Side-chain swaps in a nanobody modelled against methionine--tRNA ligase

The target was methionine--tRNA ligase, the enzyme that attaches methionine to its tRNA, and the sequence used may represent a single domain. The site was a surface of strands and loops that combined hydrophobic side chains, accessible backbone groups and charged residues. All structures were computed, so every effect on binding described here is a prediction and not a measurement.

Target sequence: MVTIEDFSKIELRIGKIVEVEDLEGAKKPIYAMKVDLGELGIRSIAAGIKDVYSKEQLLGKRVVVVANLDPKRIANFVSEGMVLAAEDESGISLLGPDKELMPGSRVR

Starting nanobody sequence: QLQLVESGGGLVQAGGSMRLSCAASRNIIGYAMGWHRQAPGKQRELVAKIVGGRTYYADSVKGRFTISRDNTKNTVYLQMNSLKVEDTAVYYCAARDLRIFLRYWGQGTQVTVSS

Here is the predicted structure of the unmutated complex.
């Protein structure tokens, strides 16, 4: 069971993807991205979405970021957060705001 | 890397039951786990998925199949009851990393339902 207090422990922010590179040393199709979180700074975030998004589709995209996860090492890369996505039979889709919001905007 | 090994497949008569197991090489808490199947000449299809405490089933198996997981054993199960000839397929264990979305597959186990 998850309470509203449990949910509020997760820090969700709007991010803007400002750089997308292939993750060096990875055997799997992973991007290493830089995501602007406004006042929280730019985060390095890995996501295995290379099969569904081109770099051009990602650059400038607004996404929802979990900003308070422990860092995770993936090959030579340290991922400092997580982008939110949804999935059905047709594939994965990143979640983002319906309108362009400033990087760092809070998500509730 | 996460490795998945299926077991428990084989031959069973229609109306019978069978339980599949999927052993993971590491902790599965951070993964969505599931079973897919592929019948000859058909596309692979989702059968069941478990994410946290939530389960999802294809309409064709709802009420007959049950997915479960034992995080202490890093194992996922598929209990298959009231089996039909149409359930004949190779069954694959699948994992999706919830953080970075990478997908992992087992090698599959054959389930054959005879009339």
């Amino acid at each position: 069971m998850v309470t509203i207090e449990d949910f509020s422990k997760i820090e969700l922010r709007i991010g803007k993807i400002v750089e997308v590179e292939d993750l060096e040393g990875a055997k799997k199709p992973i991007y290493a991205m830089k995501v602007d979180l406004g006042e929280l700074g730019i985060r390095s975030i890995a996501a295995g979405i290379k099969d569904v998004y081109s770099k051009e589709q990602l650059l400038g995209k607004r996404v929802v970021v979990v900003a308070n996860l422990d860092p995770k090492r993936i090959a030579n890369f340290v991922s400092e957060g997580m982008v939110l996505a949804a999935e059905d039979e047709s594939g994965i889709s990143l979640l983002g705001p319906d309108k362009e919001l400033m990087p760092g905007s809070r998500v509730r | 890397q996460l490795q998945l090994v299926e077991s428990g497949g084989g031959l069973v008569q229609a109306g019978g039951s069978m339980r599949l197991s999927c052993a993971a090489s590491r902790n599965i808490i951070g993964y969505a786990m599931g079973w897919h199947r592929q019948a000859p000449g058909k596309q692979r299809e989702l059968v069941a998925k478990i994410v946290g405490g939530r389960t999802y089933y294809a309409d064709s198996v709802k009420g007959r199949f049950t997915i479960s997981r034992d995080n202490t054993k890093n194992t996922v199960y598929l209990q298959m009851n009231s089996l039909k000839v149409e359930d004949t397929a190779v069954y694959y264990c699948a994992a999706r990393d919830l953080r970075i979305f990478l997908r992992y597959w087992g090698q599959g186990t054959q389930v054959t339902v005879s009339s």

Residues are numbered sequentially along each chain, without an antibody numbering scheme. The starting nanobody engaged the site through its third hypervariable loop, CDR3, from R96 to Y104. Each mutant was made from, and compared with, the best design up to that point, called the incumbent. All swaps were in the nanobody, and target residues are identified as such.

The double mutant R99K, F101L was predicted to bind worse than the starting design. Like arginine, K99 lay against target L69, K72 and M82 and hydrogen-bonded to the backbone of target D70, but it lost the bond to the backbone of target S79. L101 kept the phenylalanine's contacts with target A85 and I92 while exchanging target V83 for I49. Either swap could have been responsible.

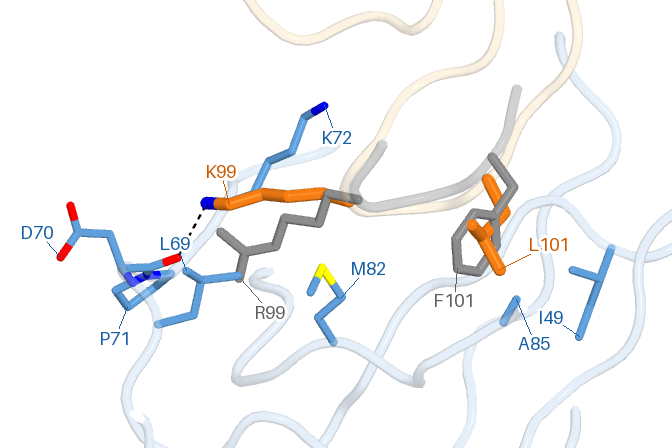
R99K and F101L near target I49, D70, K72, M82 and A85, with old side chains in gray, new ones in orange and target residues in blue. The close-ups each come from a single predicted structure, whose polar contacts are dashed; only those that persist from model to model count as bonds in the text.

Combining R96M, R99V and L102W made predicted binding far worse. In the incumbent, R96 formed a salt bridge with target E87, R99 bonded to the target backbone, and L102 rested against target K28, P29, I30 and G48. The mutant could not be placed reliably on the target, so its contacts offered no explanation.

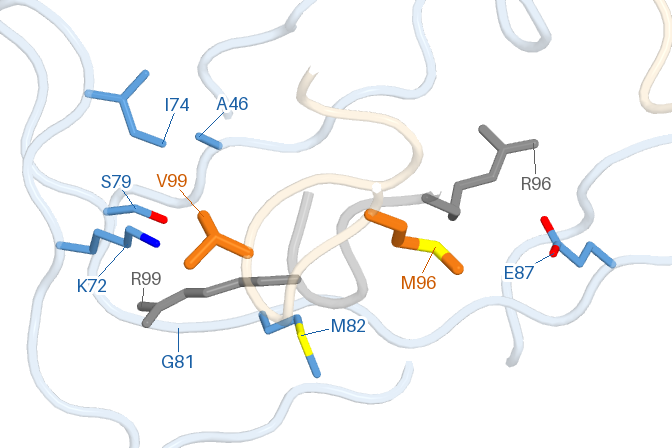
R99V and R96M with target K72, S79, M82 and E87.

With R96N and I100Y, the nanobody was predicted to bind about as well as before, and the starting design stayed. N96 gave up the salt bridge with target E87 and the contact with target I92. Y100 preserved the isoleucine's contacts with target A46 and I74 and its main-chain hydrogen bond with target G48, while also reaching target K72 and S79. Elsewhere, D97 lost its salt bridge with target K72, and R103 gained a backbone hydrogen bond to target K28. Gains and losses may have cancelled.

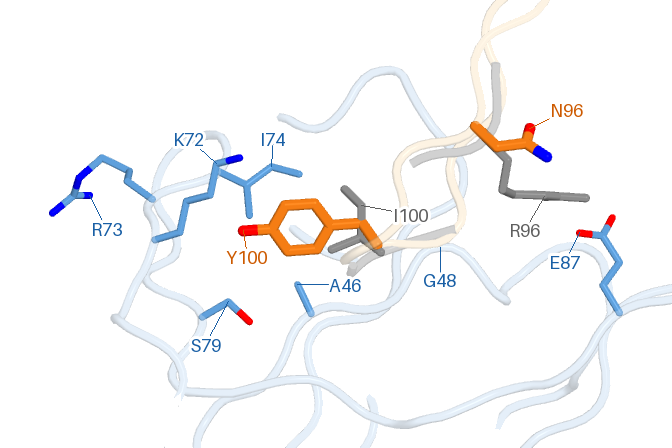
I100Y and R96N with target A46, G48, K72, I74, S79 and E87.

R99K alone was predicted to bind worse. Lysine again retained the packing and the bond to target D70 but missed the backbone of target S79. Arginine's broad guanidinium group can donate hydrogen bonds to separated carbonyls, and lysine's single amine probably could not span both.

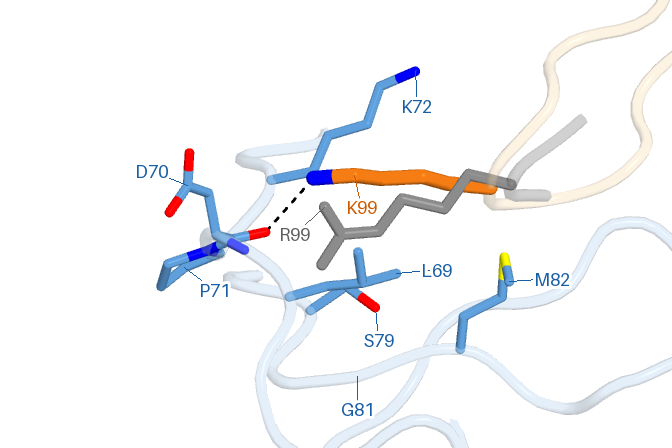
R99K with target L69, D70, K72, S79 and M82.

The mutant carrying L98F, I100Q and L102W was predicted to bind far worse. L98 had only grazed target M82, whereas I100 and L102 had made nonpolar contacts on the target. No dependable binding geometry emerged. L102W was shared with the earlier mutant that could not be placed, which cast suspicion on its bulk without isolating it.

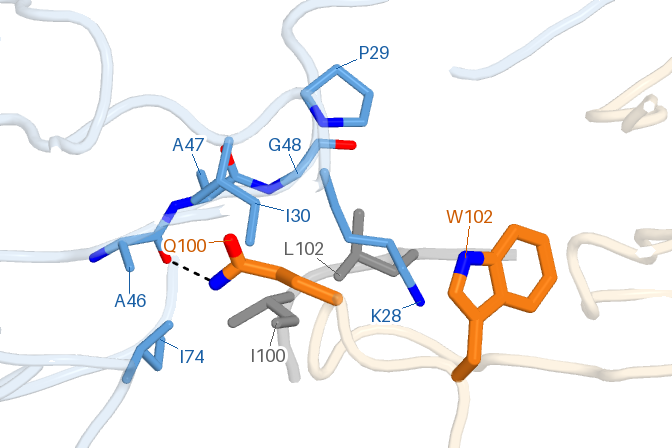
I100Q and L102W with target K28, P29, I30, A46, G48 and I74.

A32S together with F101H was predicted to bind better, and this mutant became the incumbent. H101 still touched target A85 and I92, added target I49, and hydrogen-bonded to the backbone of target V83, a residue that phenylalanine had merely contacted. Histidine thus appeared to suit a hydrophobic pocket containing a polar backbone group. Y56 also gained a hydrogen bond to target E89, and I100 a contact with target I30. Position 32, in CDR1, had no stable target contact before or after, although an indirect contribution remained possible.

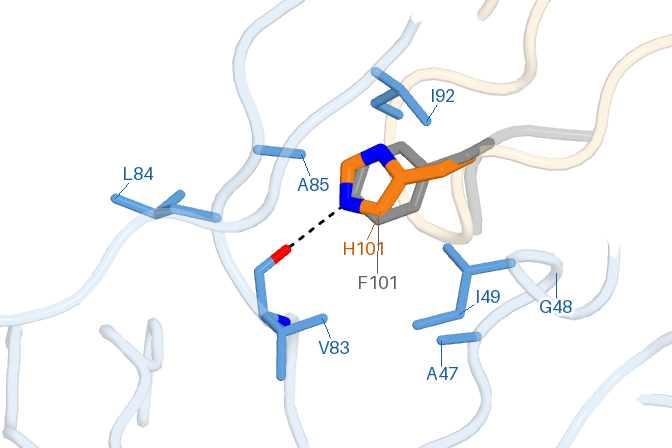
F101H with target I49, V83, A85 and I92.

The swaps K49R and R103K left predicted binding essentially unchanged and were not kept. K103 formed the same salt bridge with target E87 as arginine had, suggesting that either positive side chain served. At position 49, in CDR2, lysine had brushed target E87, and arginine made similarly faint contact with target E87, D88 and E89.

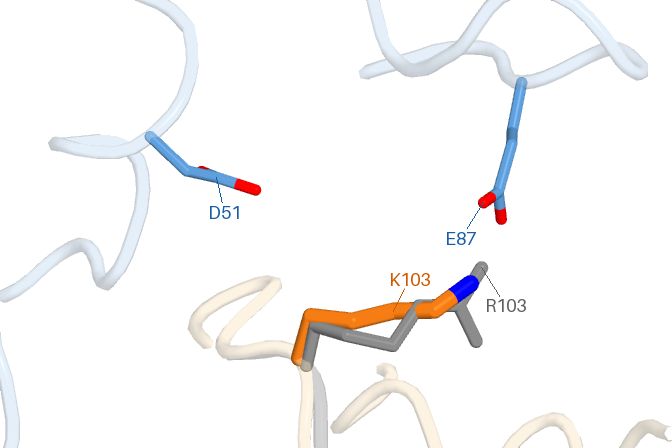
R103K with target D51 and E87.

The single mutant H101L was predicted to bind worse. Leucine matched the histidine's contacts with target I49, A85 and I92, but its side chain could not hydrogen-bond to target V83. I100 also lost touch with target I30. Because the pocket contacts were otherwise similar, the comparison suggested that the hydrogen bond was a useful part of what histidine supplied.

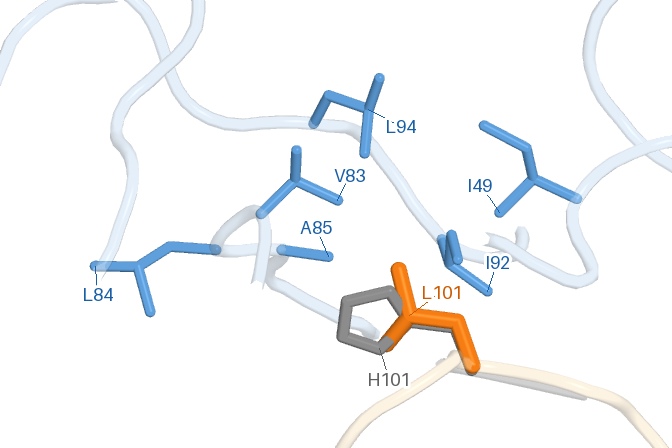
H101L with target I49, V83, A85 and I92.

At the same position, H101M was predicted to bind far worse. Methionine touched target I49, I92 and L94 but lacked both the bond to target V83 and the contact with target A85. The links from Y56 to target E89 and from I100 to target I30 also disappeared. A flexible chain may have anchored the loop less well than a compact ring.

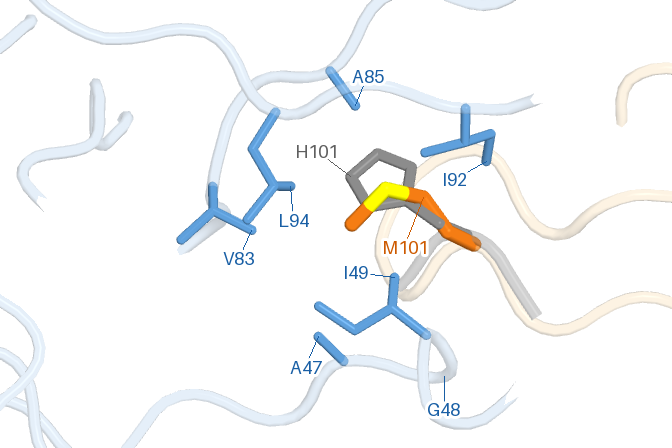
H101M with target I49, V83, A85, I92 and L94.

Pairing R103G with Y104W gave far worse predicted binding. G103 had a backbone hydrogen bond to target K28 in place of the salt bridge with target E87, while W104 leaned on target K28 as tyrosine had. Contacts were also lost between Q1 and target K28, Y56 and target E89, and R96 and target I92. Glycine may have loosened the loop, or the larger ring may have displaced it.

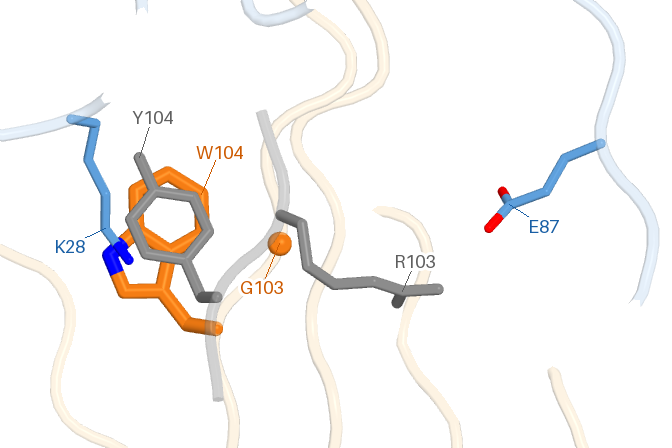
Y104W and R103G with target K28 and E87.

The L102T mutant was predicted to bind better and replaced the incumbent. Leucine had contacted target K28, P29, I30 and G48, of which threonine kept only K28, so local packing did not explain the gain. Elsewhere, S32 gained a hydrogen bond to target E87, and K49 gained a salt bridge with that glutamate and a bond to the backbone of target D88. Meanwhile R96 left target E87, and Y56 lost its bond to target E89. The smaller side chain plausibly let the nanobody settle into a more favorable polar network.

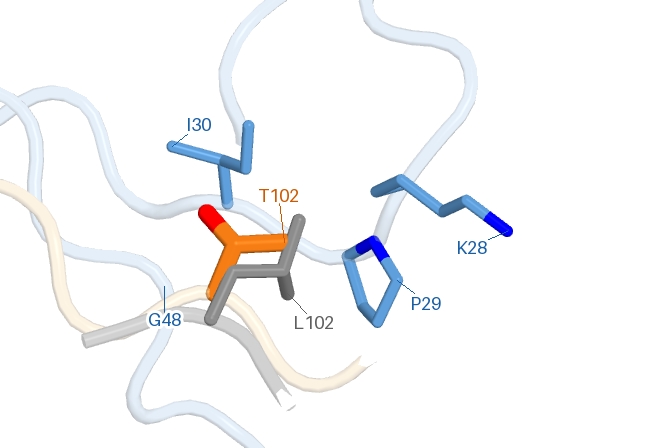
L102T with target K28, P29, I30 and G48.

When K49M and R96G were introduced, the nanobody was predicted to bind far worse. K49 had engaged target E87, D88 and E89, and R96 had by then paired with target D51 while lying against target I92. Neither replacement held a stable contact, and the links from S32 and V51 to target E87 and from Y56 to target D88 vanished. New contacts, including a salt bridge from D97 to target K72, apparently could not offset the removal of positive charges facing acidic residues.

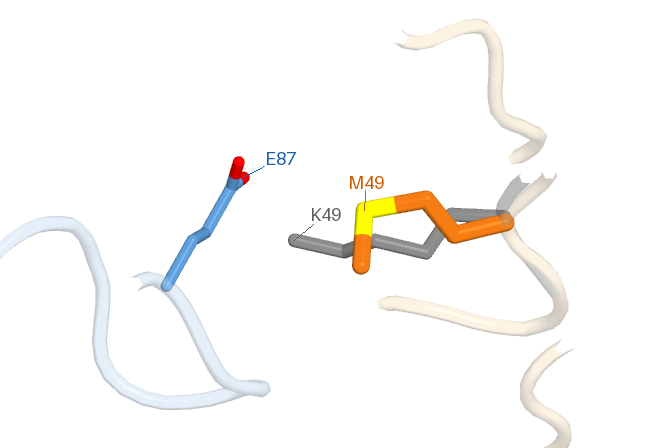
K49M with target E87, the old binder laid onto the new pose.

R96E with L98W was also predicted to bind far worse. E96 lost the arginine's contacts with target D51 and I92 and put a negative charge close to target E87. W98 only skimmed target M82, against which leucine had by then settled, while T102 gained a contact with target I30. Charge repulsion was a likely cause, though its effect was not separated from that of the tryptophan.

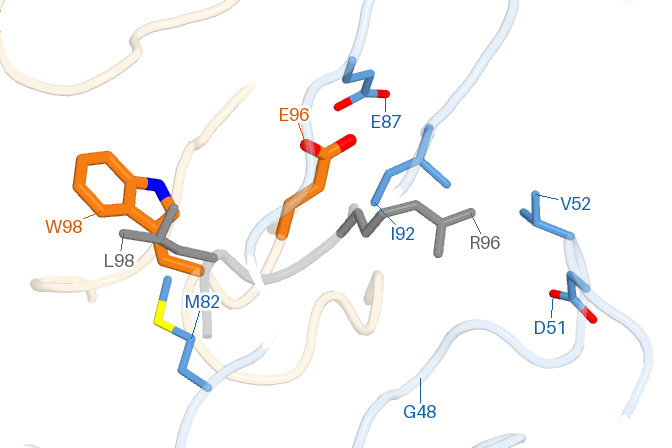
R96E and L98W with target D51, M82, E87 and I92.

The triple mutant G53D, R54I, L103 in place of R103 (R103L) was predicted to bind better, and all three swaps were carried forward. Positions 53 and 54, in CDR2, had no lasting target contact in either design. R103 was no longer paired with target E87 and only brushed target K28, G48 and D51, as did leucine. The contacts did not explain the improvement.

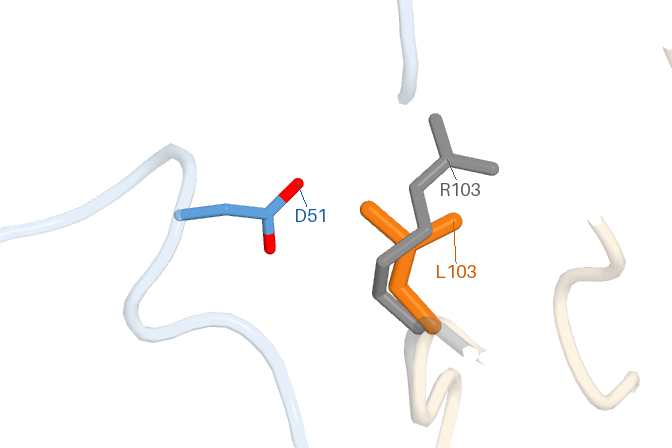
R103L with target D51.

R99Y made little difference to predicted binding, and arginine was retained. Tyrosine kept the contacts with target L69 and M82 but lost target K72 and the backbone bond to target D70. In this incumbent R99 already lacked its bond to target S79, which may explain why replacing it cost less than it had with lysine. The ring's packing may also have compensated.

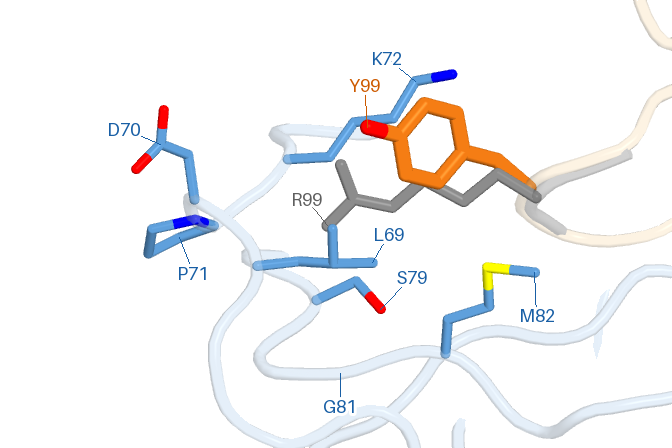
R99Y with target L69, D70, K72 and M82.

For V51N, predicted binding was far worse. Valine had sat against target E87, whereas asparagine found no steady partner. Y56 also parted from target D88, L98 parted from target M82, and R96 lost a hydrogen bond to the backbone of target G48. These scattered losses suggested that valine helped position both CDR2 and CDR3.

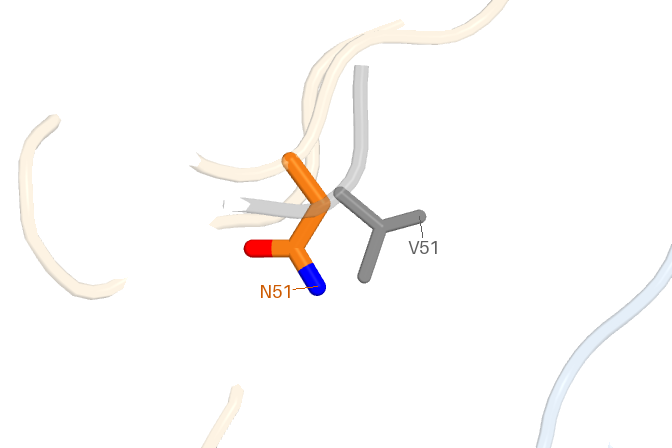
V51N, with the old binder laid onto the new pose and no target residue near enough to draw.

The mutant with Y56W and I100A was predicted to bind far worse. Y56 had lain along target D88 and E89, and I100 had contacted target A46 and I74 beside its main-chain bond with target G48. The mutant's placement was too uncertain to assign contacts. Alanine may have left a nonpolar patch uncovered, or tryptophan may have crowded the acidic loop.

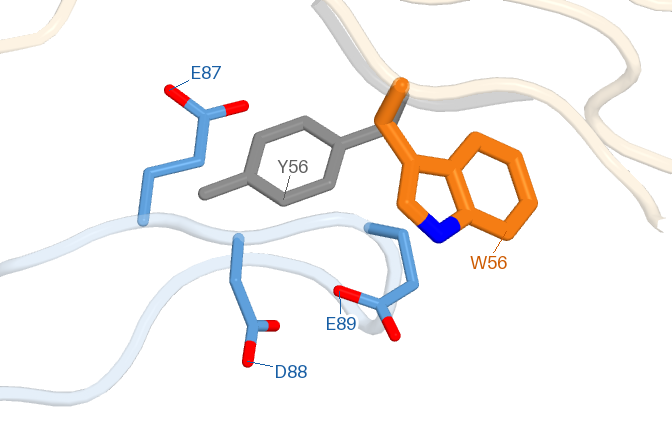
Y56W with target E87, D88 and E89, the mutant laid onto the earlier design's pose.

The best design overall carried A32S, G53D, R54I, F101H, L102T and R103L. It was predicted to bind far better than the starting nanobody, and its interface was modelled with confidence.

Final nanobody sequence: QLQLVESGGGLVQAGGSMRLSCAASRNIIGYSMGWHRQAPGKQRELVAKIVGDITYYADSVKGRFTISRDNTKNTVYLQMNSLKVEDTAVYYCAARDLRIHTLYWGQGTQVTVSS

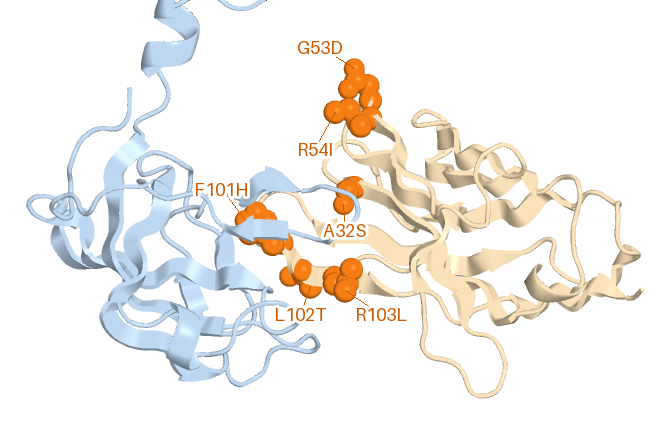
The whole final complex, with the target in pale blue, the binder in pale orange and side chains that differ from the start as orange spheres.

Taken together, the predictions favored a CDR3 that combined nonpolar packing with hydrogen bonds to the target backbone. Histidine suited position 101, lying against target I49 and I92 while bonding to target V83. Position 100 appeared to need enough nonpolar bulk to cover target A46 and I74. Position 99 accepted arginine or, in the best design, tyrosine against target L69 and M82, and position 102 favored the smaller threonine over leucine. The acidic part of the site favored positive partners, K49 for target E87 and R96 for target D51, supported by the hydroxyl of S32 and the packing of V51 and Y56.

Single swaps argued against lysine at 99, leucine or methionine at 101, and asparagine at 51. With less certainty, because the swaps came in combination, the predictions also favored avoiding a negative charge at 96, the joint loss of the charges at 49 and 96, alanine at 100, glycine at 103 and tryptophan at 102.